Interviewer: A methionine on one strand of the target meets several binder side chains at once. The target is the copper chaperone PCu(A)C from an unclassified Leucobacter, and the binder is a nanobody, numbered sequentially along its chain.

Target: MLHLEHGWVRAGRDDVTGFFGTLHNSSGLEITVRGGRSPAANAVELHDIIQQHDGRKQMTQLANGITIPAQGSITLAPGGLHGMLIGLDHRLNDGERVQIALETNTAHVELTLTARRRPPTTSL

Starting nanobody: QVQLQESGGGLVQAGGSLRLSCAVSGITFSDSIMYWYRQAPGKQRELVAIIYDDGVEYYADSAKGRFTISRDNTKNTVYLQMDNLKPEDTAVYYCNAEYRGRDYWGQGTQVTVSS

Structure prediction before any mutation:
Amino acid sequence: MLHLEHGWVRAGRDDVTGFFGTLHNSSGLEITVRGGRSPAANAVELHDIIQQHDGRKQMTQLANGITIPAQGSITLAPGGLHGMLIGLDHRLNDGERVQIALETNTAHVELTLTARRRPPTTSL
Amino acid sequence: QVQLQESGGGLVQAGGSLRLSCAVSGITFSDSIMYWYRQAPGKQRELVAIIYDDGVEYYADSAKGRFTISRDNTKNTVYLQMDNLKPEDTAVYYCNAEYRGRDYWGQGTQVTVSS
């Protein structure tokens, strides 16, 4: 069973935005999250920030998703591993509730996240 | 008096390259997030690439592998290197600055890719 603790989505952006929090797997089996769906966006993807050979840093979709160990957790945070909403149908307002369905190797996990504004320091 | 001025557009044959520039004044550029958008005739404006204030890059699927966004904070300028151009890349290209919760737009530069 996956549960998202301290989940939020970044408000105030057009087109793409990040979502964050800590995924807890309370089950006895590992769970792989490959992506998801949302009525607010064209796509839900998992990304990480990958440093290129020349030192540039690039957001890169994790095609194989992420795997959360049995009884373990994984953190989605600005500046690291994170979720992405791509192709937003409108700019998210502060306080707005956003539905995200994570697609896993076991079951879909429904999330409702609150959009929050943050001052820019690190992307996402 | 925030100003964004794109340059570097033009006519190019398919398979060719162009480098767009956008010079920015009136903000603290190093604190901004810079975007490239494009709009083809009869279509909605679409995101091409983002470069964040810390230098992290994001690319839309249509740009991945062919376009490179970069910034030079000493020149207050963002760039879009476009390689292996295709006729479907024909559009007006706009830069956009996100700064302190506000968006600022340039006037756009035309890119035309002939077959």

What kind of evidence do we have?

Designer: Every structure and outcome here is computed, and none is measured. Each variant carries mutations in the binder and is compared with the template, the best design so far.

Interviewer: What does Y58K do in CDR2?

Designer: Predicted binding is far weaker. The binder's Tyr58 rests against target Val16, Met84 and that methionine, Met59. With lysine, no reliable binding arrangement emerges, plausibly because a flexible, charged side chain suits this nonpolar patch poorly.

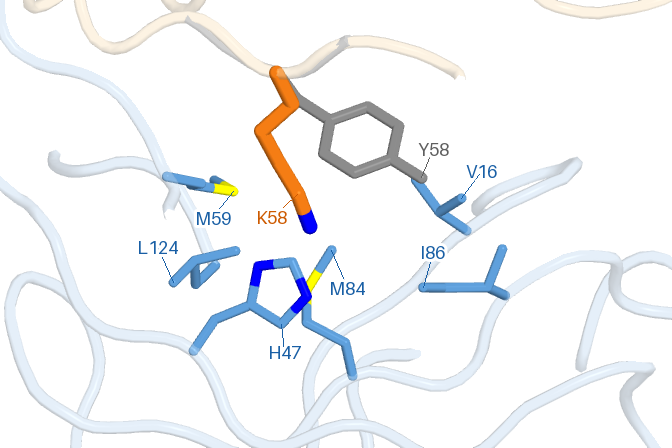
Y58K laid onto the template's pose, with the old side chain gray, the new one orange and target residues, including Val16, Met59 and Met84, blue. In every panel, a dashed line is a polar contact in that particular model; only those that persist from model to model count as bonds in the text.

Interviewer: And Y52Q with Y58F?

Designer: That variant ranks lower. The binder's Phe58 keeps the tyrosine's partners and adds target Ile86, but Gln52 only grazes target Met59, which Tyr52 lay against. Losing that ring may be the cost, though neither mutation is isolated.

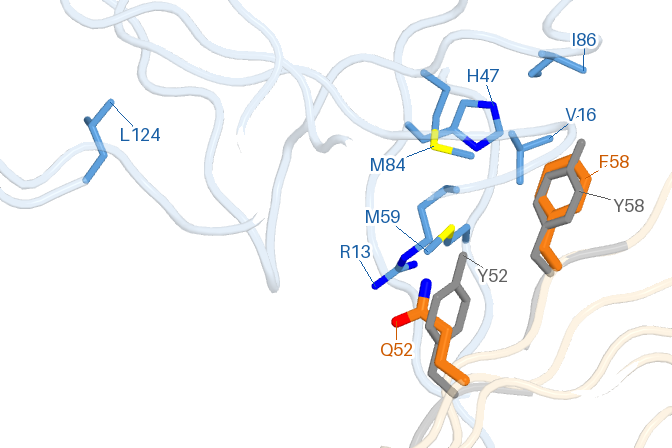
Y52Q and Y58F with target Val16, Met59, Met84 and Ile86.

Interviewer: What about I33W in CDR1 with G55F in CDR2?

Designer: The modelled interface deteriorates sharply. In the template, binder Ile33 just brushes target Arg10 and Pro120, and binder Gly55 brushes target Lys57. The variant cannot be placed with confidence, perhaps because one or both large rings lack room.

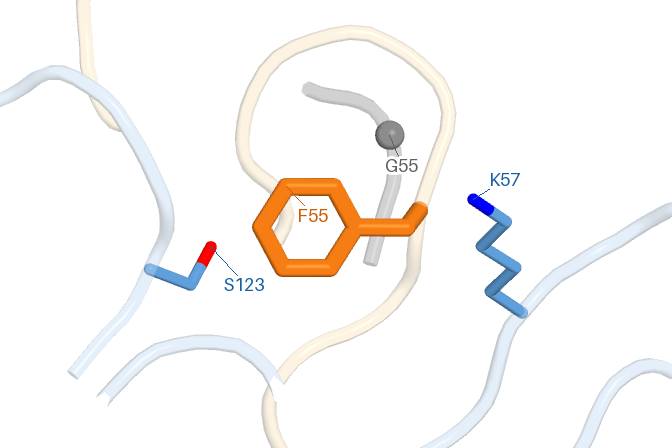
G55F laid onto the template's pose, near target Lys57 and Ser123.

Interviewer: And G55L alone?

Designer: It ranks far lower. Glycine's faint contact with target Lys57 gives way to an uncertain complex. So small a contact hardly explains this; the loop may need glycine's size or backbone freedom.

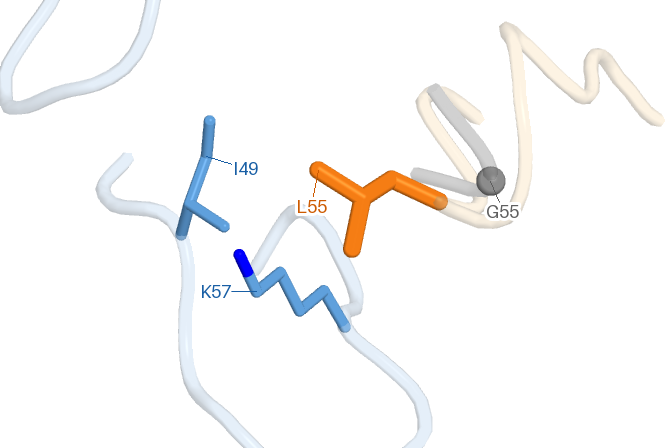
G55L laid onto the template's pose, beside target Ile49 and Lys57.

Interviewer: How does Y52W with V56Q fare?

Designer: Predicted affinity is much lower. The binder's Tyr52 and Val56 both lie against target Met59, with the valine also reaching target Ile49, whereas the variant has no dependable pose. Tryptophan's bulk or glutamine's polarity could disturb this nonpolar cluster.

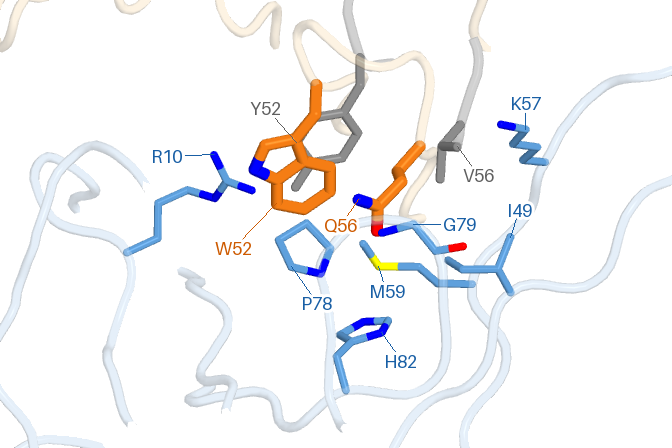
Y52W and V56Q with target Ile49, Lys57 and Met59.

Interviewer: What happens with G55P and Y58P?

Designer: The pair ranks far lower, with no trustworthy placement. It removes the ring covering target Val16, Met59 and Met84. Proline also restricts the backbone and lacks an amide hydrogen, so either mutation might distort CDR2.

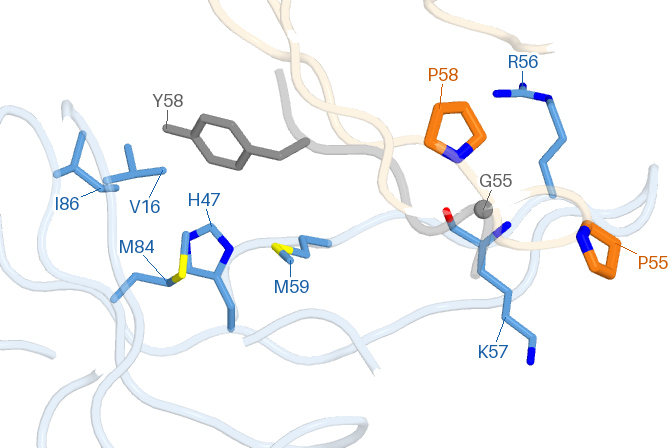
G55P and Y58P laid onto the template's pose, with target Val16, Lys57, Met59 and Met84.

Interviewer: And V56H with E57I?

Designer: Predicted binding is much weaker. The binder's Glu57 forms a salt bridge with target Arg56, leans on Gln58, and makes backbone hydrogen bonds to target Lys57 and Met59, as neighbouring strands do. The variant's pose is unresolved. Isoleucine removes the charge and histidine brings a polar ring toward target Ile49; either could matter.

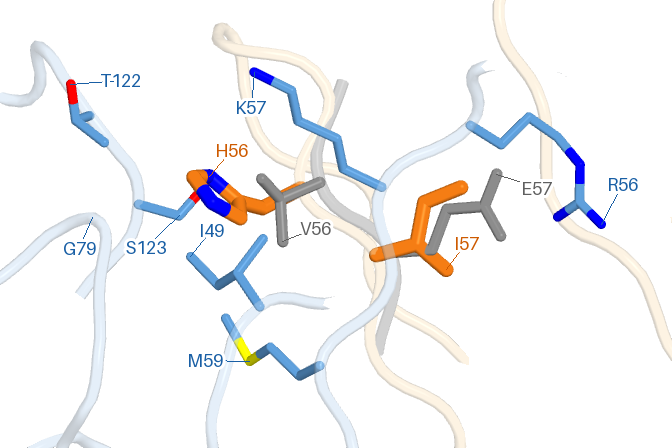
V56H and E57I laid onto the template's pose, with target Ile49, Arg56, Lys57 and Met59.

Interviewer: What about V56I with E57L?

Designer: The modelled interface deteriorates greatly. The backbone pairing survives and binder Ile56 adds contact with target Lys57, but the salt bridge to target Arg56 disappears and the nanobody shifts. Binder Tyr37 trades target Asp15 for Asp14, binder Tyr58 loses target Val16, and binder Arg45 approaches the similarly charged target Arg91. Backbone pairing alone seems insufficient to hold the original orientation.

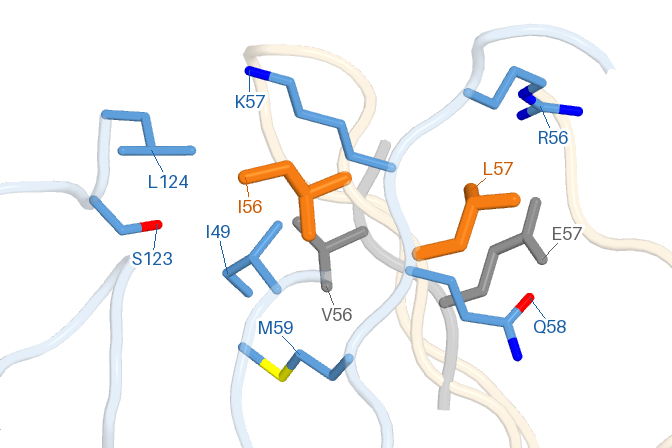
V56I and E57L with target Ile49, Arg56, Lys57, Gln58 and Met59.

Interviewer: How about E57N with Y58F?

Designer: This ranks far lower. No convincing arrangement replaces the old contacts with target Arg56 and the nonpolar patch. Binder Phe58 kept its packing in an earlier pair, so suspicion falls on the shorter, uncharged Asn57, without proof.

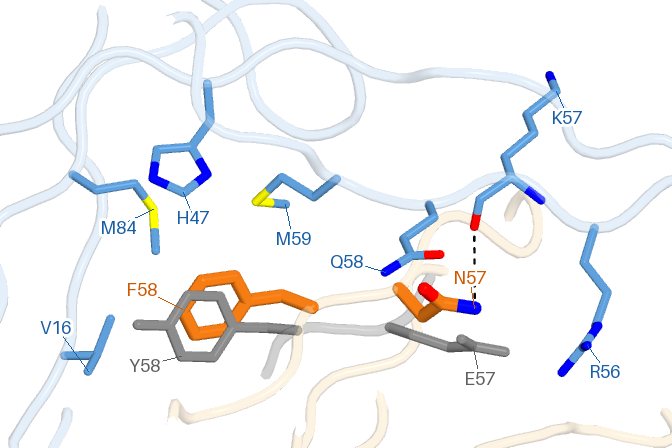
E57N and Y58F with target Val16, Arg56, Met59 and Met84.

Interviewer: What does M34I do in CDR1?

Designer: Predicted affinity is lower. Neither side chain touches the target consistently. Elsewhere, binder Glu98 gains packing against target Arg13, and binder Gly101 gains a backbone hydrogen bond to target Arg117. These contacts do not explain the decline.

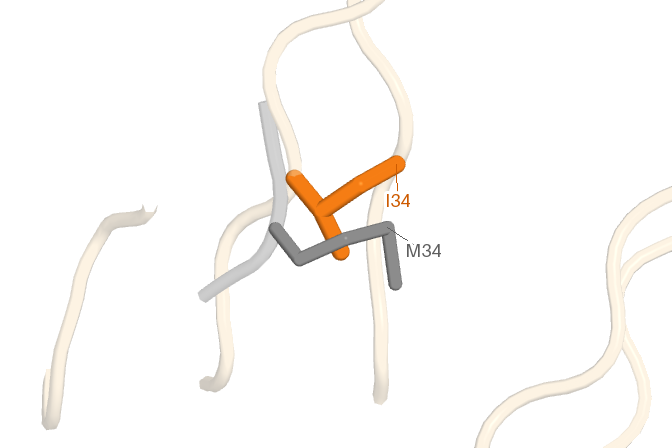
M34I, with no target residue close enough to be drawn.

Interviewer: And Y59N in CDR2?

Designer: It ranks lower. The binder's Tyr59 lies against target Gln58, which asparagine scarcely reaches. The ring probably supplies useful contact area.

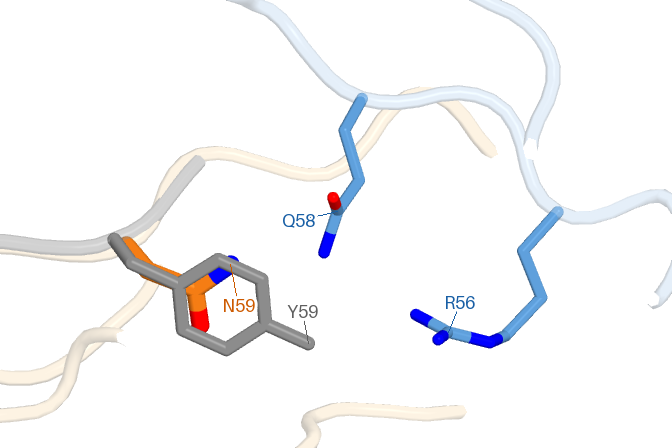
Y59N with target Arg56 and Gln58.

Interviewer: What about Y58P by itself?

Designer: Predicted binding is far weaker. The ring over target Val16, Met59 and Met84 is gone, and the complex becomes uncertain. This mutation suffices without G55P, although lost packing and backbone strain cannot be separated.

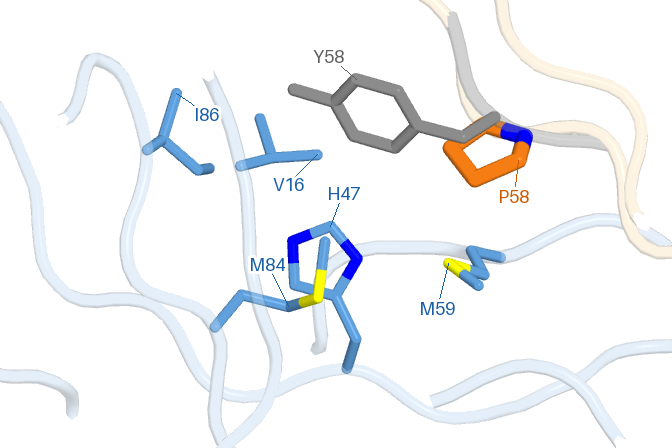
Y58P laid onto the template's pose, with target Val16, Met59 and Met84.

Interviewer: How does I33E with E57Q come out?

Designer: Much lower in predicted affinity, with no reliable pose. Glutamine keeps roughly the shape of binder Glu57 but cannot form its salt bridge with target Arg56. That suggests the charge matters, though replacing the binder's peripheral Ile33 may contribute.

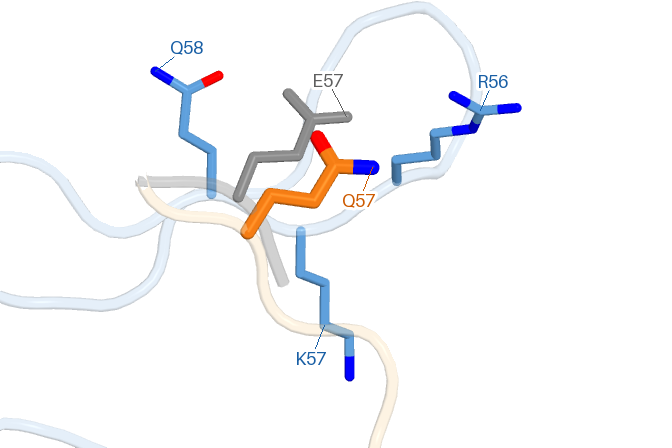
E57Q with target Arg56, Lys57 and Gln58.

Interviewer: And D54S in CDR2?

Designer: The variant ranks higher and becomes the template. Binder Asp54 hydrogen-bonds to target Ser123, whereas serine hardly meets it, which does not explain the gain. In the new template, binder Asp53 forms a salt bridge with target Arg118 and binder Ile33 rests against the same arginine, so the loops may settle differently.

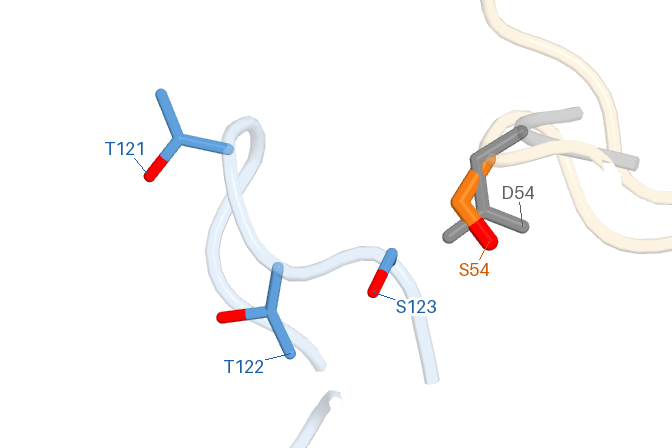
D54S with target Thr121, Thr122 and Ser123.

Interviewer: What does Y52F do on that template?

Designer: Predicted affinity is essentially unchanged, so the template keeps tyrosine. Both rings lie against target Met59, and binder Glu57 gains a hydrogen bond to target Gln58. The hydroxyl appears dispensable.

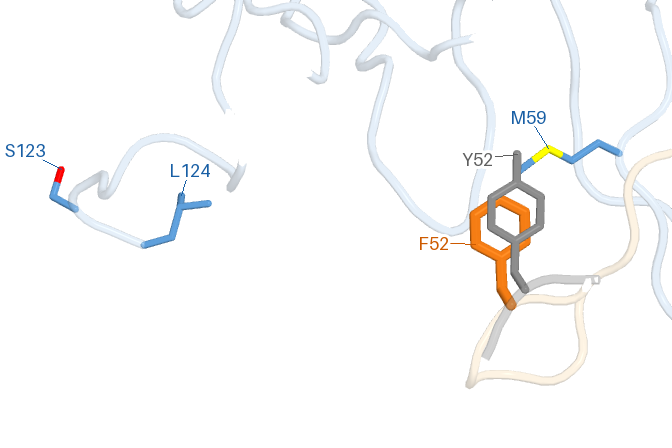
Y52F with target Met59, Ser123 and Leu124.

Interviewer: And E57Y with Y59Q?

Designer: The modelled interface deteriorates. Binder Tyr57 keeps the backbone pairing and hydrogen-bonds to target Gln58, but gives up the salt bridge to target Arg56. Binder Gln59 only skims target Gln58, while binder Tyr58 exchanges target Val16 and Met84 for His47. Either mutation could be responsible.

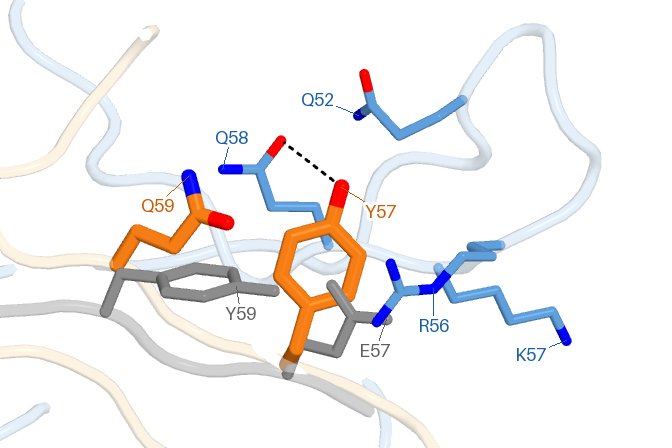
E57Y and Y59Q with target Gln52, Arg56, Lys57 and Gln58.

Interviewer: What about D53S in CDR2 with E98F in CDR3?

Designer: Predicted binding is much weaker. The template has salt bridges from binder Asp53 to target Arg118 and from binder Glu98 to target Arg13. With both acids removed opposite this arginine-rich surface, no clear binding arrangement remains.

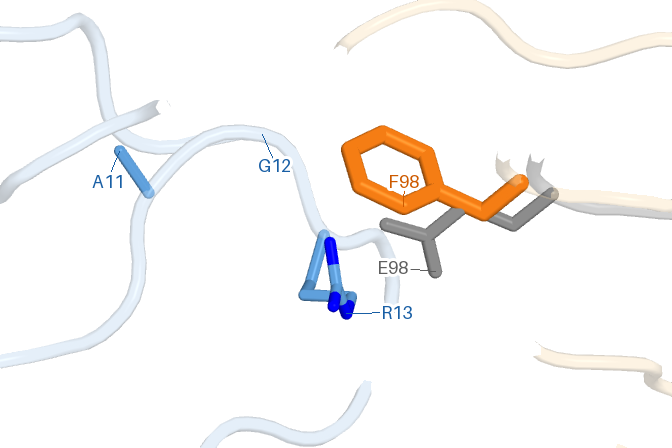
E98F with target Ala11, Gly12 and Arg13.

Interviewer: And I33D with D53S?

Designer: It ranks about the same, and the template stays. Both positions lose their contact with target Arg118, and binder Tyr37 loses a hydrogen bond to target Arg13. The binder's Asp53 bridge thus looks expendable, pointing toward E98F in the previous variant, although the new Asp33 might compensate by preserving overall charge.

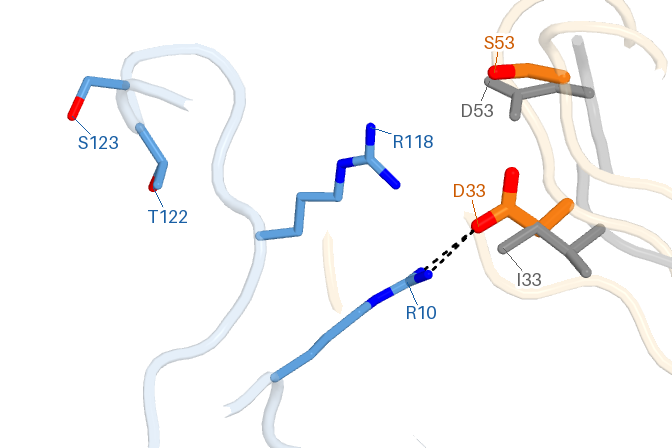
I33D and D53S with target Arg10, Arg118, Thr122 and Ser123.

Interviewer: How does Y52F fare with G101D in CDR3?

Designer: Predicted binding is stronger, and both mutations enter the template. Binder Phe52 still lies against target Met59. Where binder Gly101 only brushed target Arg117, aspartate rests against it and forms salt bridges with both Arg117 and Arg118. Since Y52F alone was neutral, the added acid is the likely source of the gain.

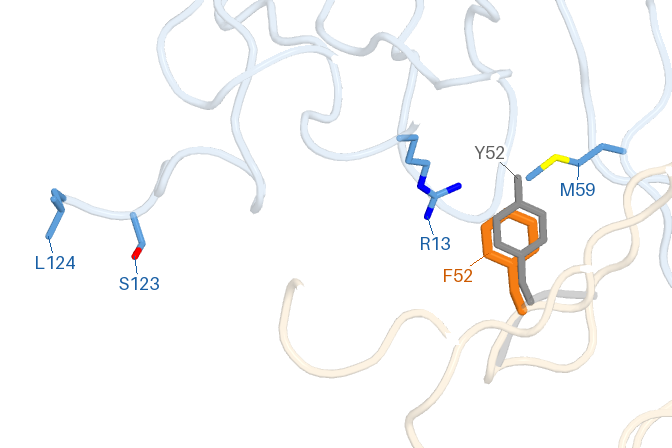
Y52F with target Arg13, Met59, Ser123 and Leu124.

Interviewer: Which design is best overall?

Designer: The one carrying Y52F, D54S and G101D. It ranks higher than the start, and its interface is predicted with confidence.

Final nanobody: QVQLQESGGGLVQAGGSLRLSCAVSGITFSDSIMYWYRQAPGKQRELVAIIFDSGVEYYADSAKGRFTISRDNTKNTVYLQMDNLKPEDTAVYYCNAEYRDRDYWGQGTQVTVSS

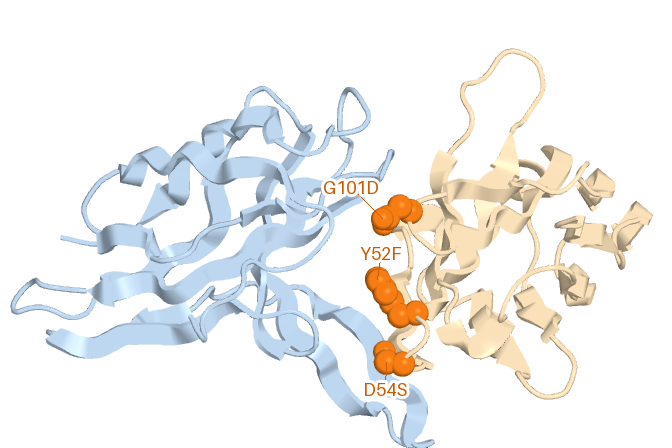
The whole final complex, with the target pale blue, the binder pale orange and the side chains changed by Y52F, D54S and G101D as orange spheres.

Interviewer: So what does this target want from a binder?

Designer: The predictions favor a nonpolar CDR2 cluster around target Met59: phenylalanine or tyrosine at binder position 52, Val56 reaching target Ile49, and Tyr58 covering target Val16 and Met84. Beside it, they favor binder Glu57, pairing with the target's strand and bridging to its Arg56, and binder Tyr59 against target Gln58. Framework Tyr37 and Leu47 also meet the target around its Asp15, though no variant tests them.

In CDR3 they favor acids facing arginines: binder Glu98 with target Arg10 and Arg13, Asp101 with target Arg117 and Arg118, and the untested Asp103 with target Arg91. Acid is not preferred everywhere, since serine ranks above aspartate at binder position 54.

In the binder, the predictions argue against lysine or proline at 58, enlarging Gly55, shortening Tyr59 and putting isoleucine at 34. Every variant replacing Glu57 or Val56 also ranks lower, always alongside another mutation, so keeping both is the cautious choice.